Engineer: The target is the bacterial Tetracyclin repressor-like C-terminal domain-containing protein, and the binder is a nanobody.

Target, numbered from 1 along the chain shown: MNGVAFESEILERLLEKDSRYPEKAYVFLLLSLQRVIGRLPKPRHVRGTELALGCRDLALELYGPMARTVLEHWGIRETSAFGDLVFNLLEVGVLSKSEEDARADFDAVFDFAEVFERAARRRHPA

Starting nanobody, numbered the same way rather than by an antibody scheme: QVQLQESGGGLVQAGGSLRLSCAASGRLFSFFDRGWFRKAPGKEREFVAAIIAFGGSTYYADSVKGRFAFSRDNAKNTVYLQMNSLKPEDTAVYYCVAAISLHGFDTDEDKYNYWGQGTQVTVSS

Every structure and every outcome we discuss is computed; none has been measured. First, S101Q, in CDR3. What does S101 do, and what happens with glutamine there?

Analyst: S101 is a small residue resting against the target's S96, in a loop. The S101Q mutant is expected to be a weaker binder than the starting design, which therefore stays the working design. Q101 makes only light contact with the target's L33, I37 and S96. Elsewhere, the binder loses the S30 backbone hydrogen bond to Q34 and the Y114 side-chain hydrogen bond to the backbone of G93. A likely reason is that a longer, polar side chain suits the greasy L33 and I37 poorly.

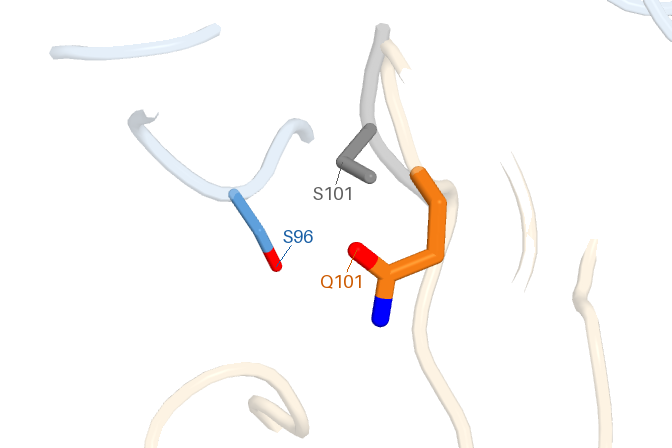
Close-up of S101Q, with the old side chain in gray, the new one in orange and the target's S96 in blue. In every panel, a dashed line is a polar contact in that particular model; the description keeps to bonds found in a majority of the models.

Engineer: Next, two neighbors in CDR1 change together: R27H+L28I. What are they holding?

Analyst: In the working design, R27 packs against the target's A5 and its backbone hydrogen-bonds to E7, while L28 lies against F6 and V94. With both changed, the mutant is expected to be a much weaker binder, so neither substitution is kept. The model finds no reliable placement for it, so there are no new contacts to explain the drop. Nor can the blame be divided between the histidine and the isoleucine.

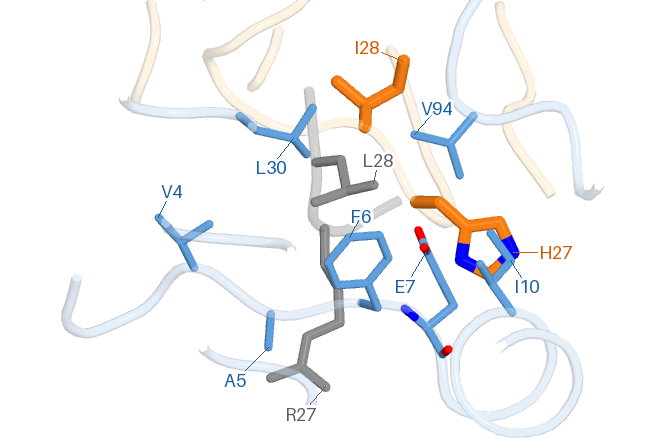
R27H and L28I laid onto the earlier design's pose, near the target's V4, A5, F6, E7, I10, L30 and V94.

Engineer: Now Y59F+L102F, one substitution in CDR2 and one in CDR3. One removes a hydroxyl; the other swaps a leucine for a ring. What was there before?

Analyst: Y59 packs on the target's P43. L102 sits against L33 on a helix, and its backbone pairs with the backbone of V46. Here too the mutant is expected to be a weaker binder, and the working design is unchanged. Its placement on the target is unreliable, so the contacts cannot say why. Phenylalanine is bulkier than leucine and may fit less well beside L33, but the Y59 change could matter as well.

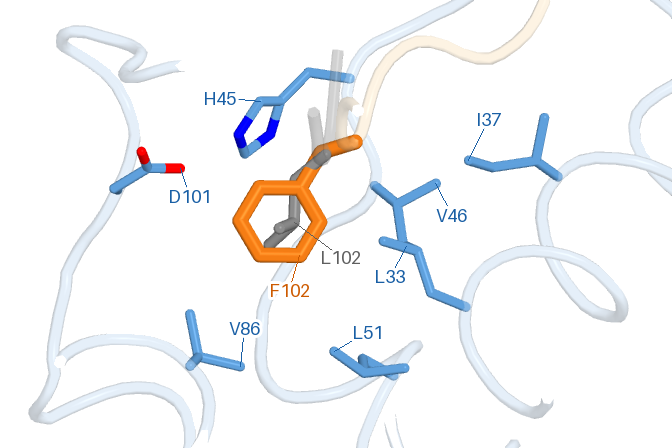
Close-up of L102F, with the target's L33, I37, H45, V46, L51, V86 and D101.

Engineer: F54A+F105Y is another pair across CDR2 and CDR3. It trims one aromatic residue to a methyl group and gives the other a hydroxyl. What did the two phenylalanines touch?

Analyst: F54 packs on the target's Q34 and G38, and F105 on P43. This mutant is expected to be a much stronger binder, and it becomes the working design with both substitutions. A54 still packs on Q34 and now meets I37 instead of G38; Y105 keeps its place on P43. Perhaps the large ring at 54 was more than that spot needed, but the two changes arrived together and neither can claim the gain.

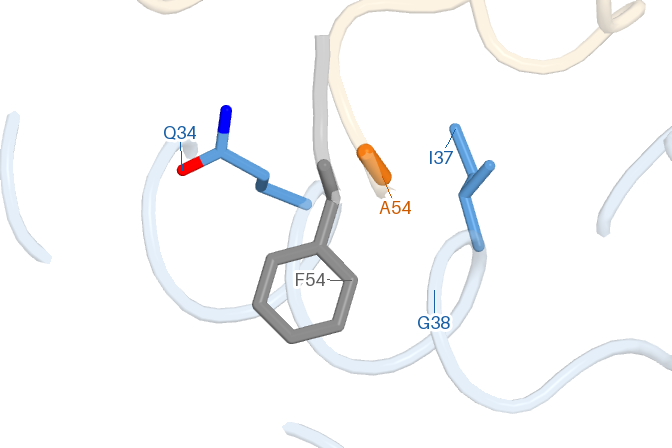
Close-up of F54A, with the target's Q34, I37 and G38.

Engineer: Starting from that design, H103R in CDR3. What is the histidine doing?

Analyst: It packs on the target's H45. With arginine in its place, the mutant is expected to be a stronger binder, and H103R is carried forward. The backbone of R103 pairs with that of H45, and the residue packs on S98. Nearby, the S101 side chain now hydrogen-bonds to the backbone of S96 instead of just resting on that residue. S98 is followed by E99, E100 and D101, so a positive charge here plausibly finds a favorable setting, although no salt bridge appears in this model.

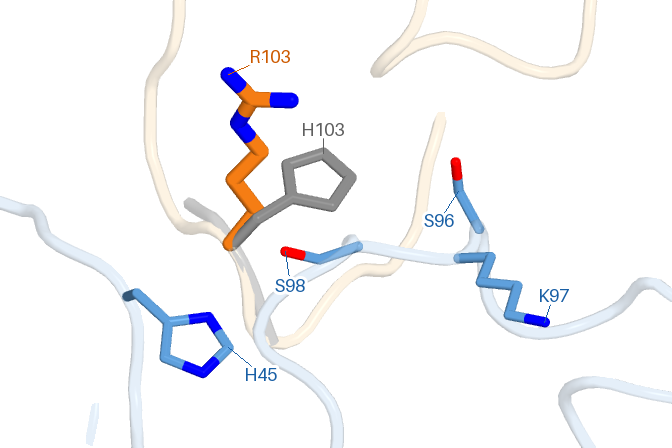
Close-up of H103R, with the target's H45, S96, K97 and S98.

Engineer: What about F31Y+Y114V? It adds a hydroxyl in CDR1 and removes one in CDR3.

Analyst: F31 is surrounded by the target's V4, L30, L31 and Q34, a mostly greasy pocket, and the Y114 side chain hydrogen-bonds to the backbone of G93. The double mutant is expected to be a much weaker binder; the working design stands. The whole pose shifts: Y31 is left grazing V94, V114 has no lasting contact, and S101 loses its hydrogen bond to S96. Valine cannot replace tyrosine's hydrogen bond, and a hydroxyl may sit badly among greasy residues, but the pair doesn't show which matters more.

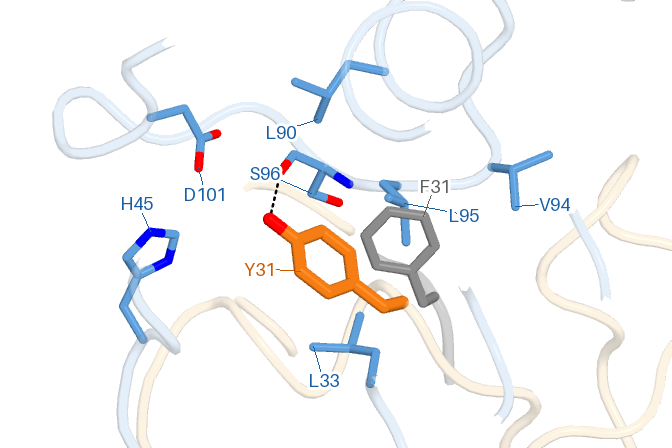
Close-up of F31Y, the old binder laid onto the new pose, with the target's L33, H45, L90, V94, L95, S96 and D101.

Engineer: D110S, alone, removes a negative charge from CDR3. Does that charge have a partner?

Analyst: None that the model shows. D110 only brushes the target's S96. The mutant is expected to bind about as strongly as the working design, which is kept. S110 brushes S96 in the same way, and the one addition is a backbone-to-backbone hydrogen bond between the binder's G104 and the target's R44. With so little contact before or after, this side chain probably has little influence.

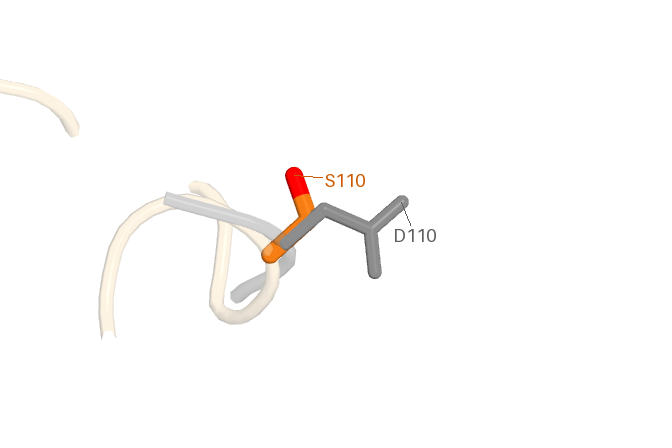
Close-up of D110S, where no target residue is close enough to be drawn.

Engineer: R27F+N113S next. Could a ring at 27 make more of the greasy surface near CDR1?

Analyst: In the working design, R27 packs on the target's A5, F6 and E7, and its backbone hydrogen-bonds to E7. The N113 side chain hydrogen-bonds to the backbone of G93 and packs on S96. The mutant is expected to be a weaker binder, so both original residues remain. F27 does reach F6, E7, I10 and V94, but the backbone bond to E7 is gone. S113 hydrogen-bonds to S96 rather than G93, and S101 loses its own bond to S96. The added greasy contact apparently doesn't repay the lost hydrogen bonds, though the two substitutions can't be separated.

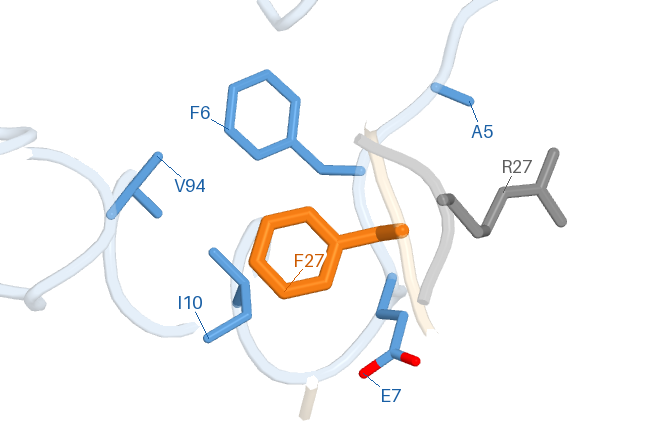
Close-up of R27F, with the target's A5, F6, E7, I10 and V94.

Engineer: L102K+R103S takes a charge away from 103 and puts one at 102. What is at stake?

Analyst: L102 packs on the target's L33 and L51 and pairs through its backbone with V46. R103 pairs through its backbone with H45 and packs on S98. This mutant is expected to be a much weaker binder, and the working design keeps both residues. K102 holds the V46 pairing and even forms a salt bridge with D101, while S103 packs on R44 and H45 without the backbone pairing. A likely cost is placing a charged side chain against the greasy L33, which the salt bridge doesn't seem to cover; losing R103 may also contribute.

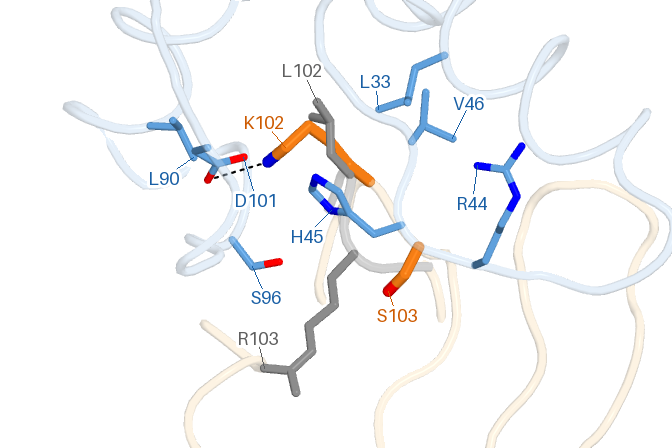
Close-up of L102K and R103S, with the target's L33, R44, H45, V46, L90, S96 and D101.

Engineer: S30Q, in CDR1, is a single substitution to a longer polar side chain. What does S30 contribute?

Analyst: Its backbone hydrogen-bonds to the target's Q34. The mutant and the working design are expected to be equally strong binders, near enough, so the serine stays. Q30 makes the same bond. Because the backbone supplies it, the choice of side chain probably matters little here.

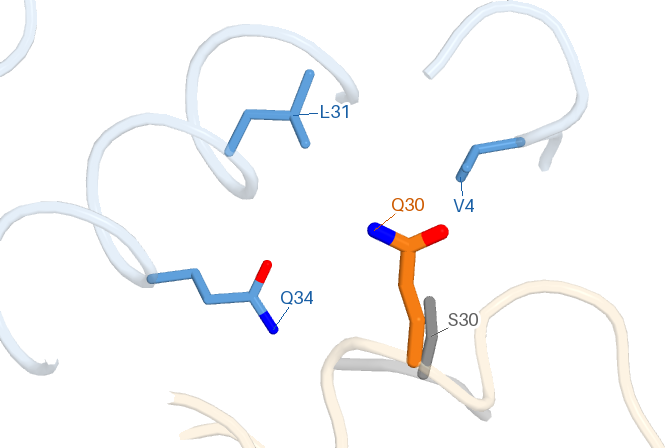
Close-up of S30Q, with the target's V4, L31 and Q34.

Engineer: G104L places a greasy side chain in CDR3 where there was none. What is around it?

Analyst: G104 lightly touches the target's R44 and H45. With leucine, the mutant is expected to be a much weaker binder, and glycine is retained. Yet L104 packs on I37, P43 and R44, more contact than before, so the contacts don't explain the loss. Leucine's bulk may be hard to accommodate, but that is only a guess.

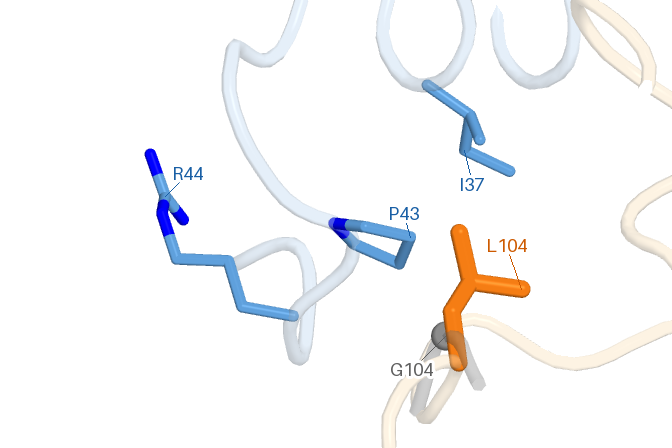
Close-up of G104L, with the target's I37, P43 and R44.

Engineer: A54S+G55N makes the tip of CDR2 more polar. What do those two residues do now?

Analyst: A54 packs on the target's Q34 and I37; G55 has no lasting contact. The mutant is expected to match the working design in strength, with no real difference, and it isn't adopted. Both new side chains hydrogen-bond to the backbone of G38, while S54 still packs on Q34 but gives up I37. The new polar contacts may simply be offset by that loss and by the cost of pulling polar groups out of water.

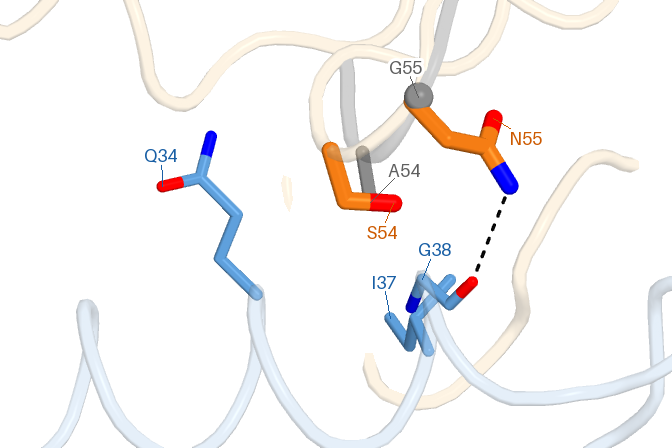
Close-up of A54S and G55N, with the target's Q34, I37 and G38.

Engineer: Back to CDR1, this time with F31P on its own. Can proline fill that pocket?

Analyst: The phenylalanine it replaces packs on the target's V4, L30, L31 and Q34. The F31P mutant is expected to be a much weaker binder, and F31 stays. No dependable pose emerges, so the new contacts are unknown. Proline is nonpolar but much smaller than phenylalanine, so it probably leaves much of that greasy surface uncovered.

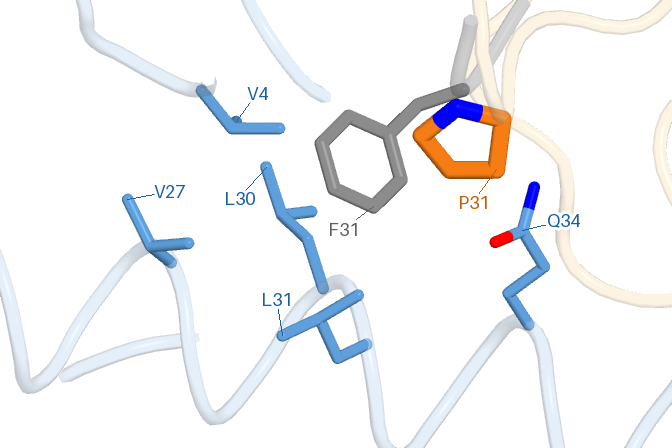
F31P laid onto the earlier design's pose, near the target's V4, V27, L30, L31 and Q34.

Engineer: And F31Q+D110N, with a polar side chain at 31 and the charge at 110 removed?

Analyst: F31 has the same four neighbors, and D110 still only brushes S96. Once more the mutant is expected to be a much weaker binder, and the working design is untouched. The predicted placement can't be trusted at either position. Glutamine is a poor match for V4, L30 and L31, and since D110S alone made little difference, position 31 is the likelier source of the trouble.

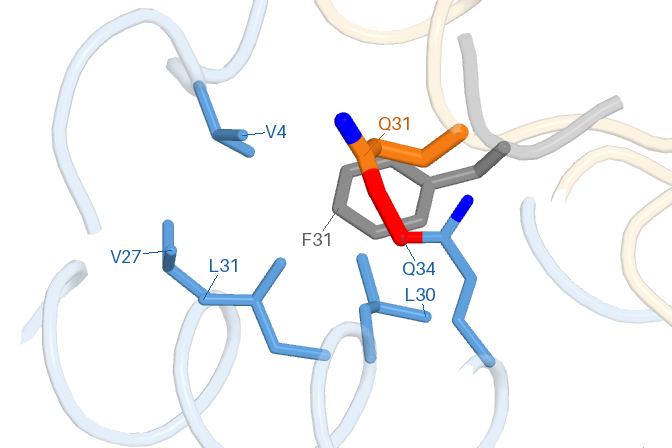
Close-up of F31Q, with the target's V4, V27, L30, L31 and Q34.

Engineer: F31T+Y105L tries a small, partly polar residue at 31 and a greasy one at 105. How does it compare?

Analyst: The residues replaced are F31, in its pocket, and Y105, packed on the target's P43. The mutant is expected to be a much weaker binder, so both aromatics are kept. Again the model offers no settled pose to read. Threonine is too small to cover what phenylalanine covers, which may account for much of the drop, but the part played by Y105L is unknown.

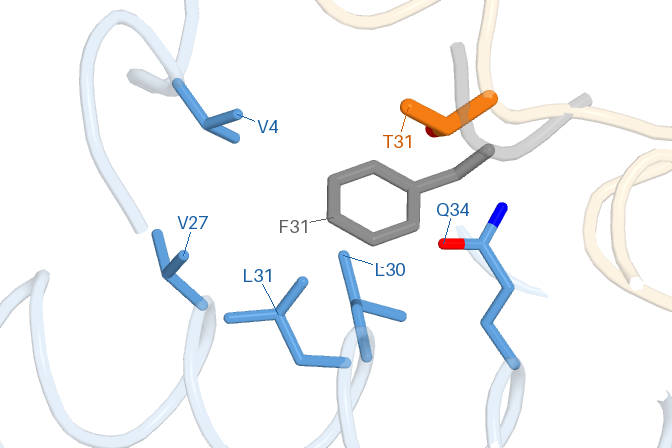
F31T laid onto the earlier design's pose, near the target's V4, V27, L30, L31 and Q34.

Engineer: G55N+G104P replaces two glycines, one in CDR2 and one in CDR3. Where do they stand beforehand?

Analyst: G55 has no lasting contact, and G104 lightly touches the target's R44 and H45. The mutant is expected to be a stronger binder, and both substitutions enter the working design. N55 grazes I37, G38 and L40, while P104 packs on I37. Farther off, the binder's Q1 now packs on F6 and E7, and its side chain hydrogen-bonds to the backbone of E7. R103 no longer packs on S98. A compact nonpolar residue beside I37 is a reasonable source of the gain, but the pair was not split.

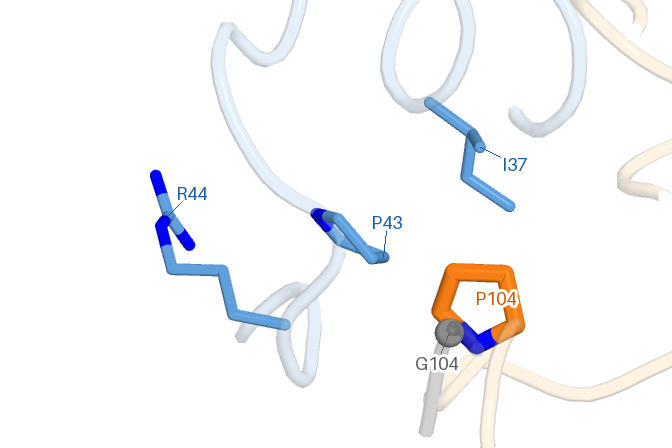
Close-up of G104P, with the target's I37, P43 and R44.

Engineer: Which design comes out best overall, and what does it carry?

Analyst: The last mutant does, with F54A, G55N, H103R, G104P and F105Y. It is expected to be a much stronger binder than the starting nanobody. In its model, R103 packs on the target's H45 and forms a salt bridge with E100.

Final nanobody: QVQLQESGGGLVQAGGSLRLSCAASGRLFSFFDRGWFRKAPGKEREFVAAIIAANGSTYYADSVKGRFAFSRDNAKNTVYLQMNSLKPEDTAVYYCVAAISLRPYDTDEDKYNYWGQGTQVTVSS

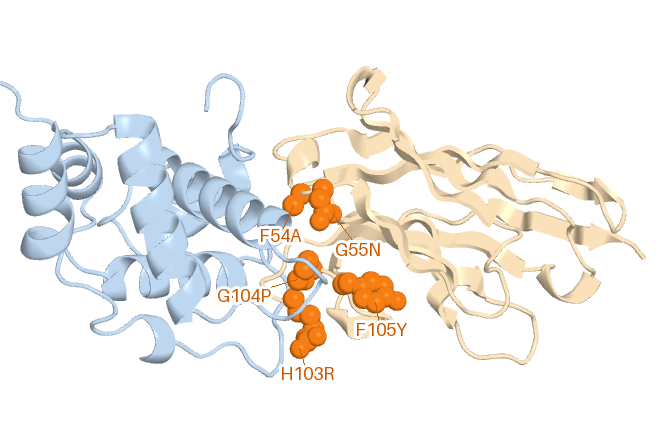
The whole final complex, with the target in pale blue, the binder in pale orange and the side chains that differ from the start as orange spheres.

Engineer: What, then, does this target want from a binder?

Analyst: Above all, the predictions favor phenylalanine at 31, filling the greasy pocket of V4, L30 and L31. Proline alone was much weaker there, as were tyrosine, glutamine and threonine, each tested with a partner. They also favor leucine at 102 against L33; phenylalanine and lysine both did worse, though in pairs.

Around that core, small or compact residues look best: serine at 101, where glutamine did worse; alanine or serine at 54; and proline at 104, where leucine did much worse. The gains at 54 and 104 came in pairs, so their share is uncertain. Arginine at 103 is better supported, having improved on histidine by itself, and it suits the acidic stretch from E99 to D101.

The target also offers backbone to hydrogen-bond with, at G93 and S96. Keeping N113 and Y114 for G93 seems prudent, as does keeping R27 and L28 near A5, F6 and E7, though every test of these four was a paired one. Positions 30 and 110 appear tolerant.

What the predictions advise against is polarity or lost bulk at 31, a charge at 102, and extra bulk at 101 or 104. More contact alone is no guarantee: L104 touched more of the target and was still expected to bind much more weakly.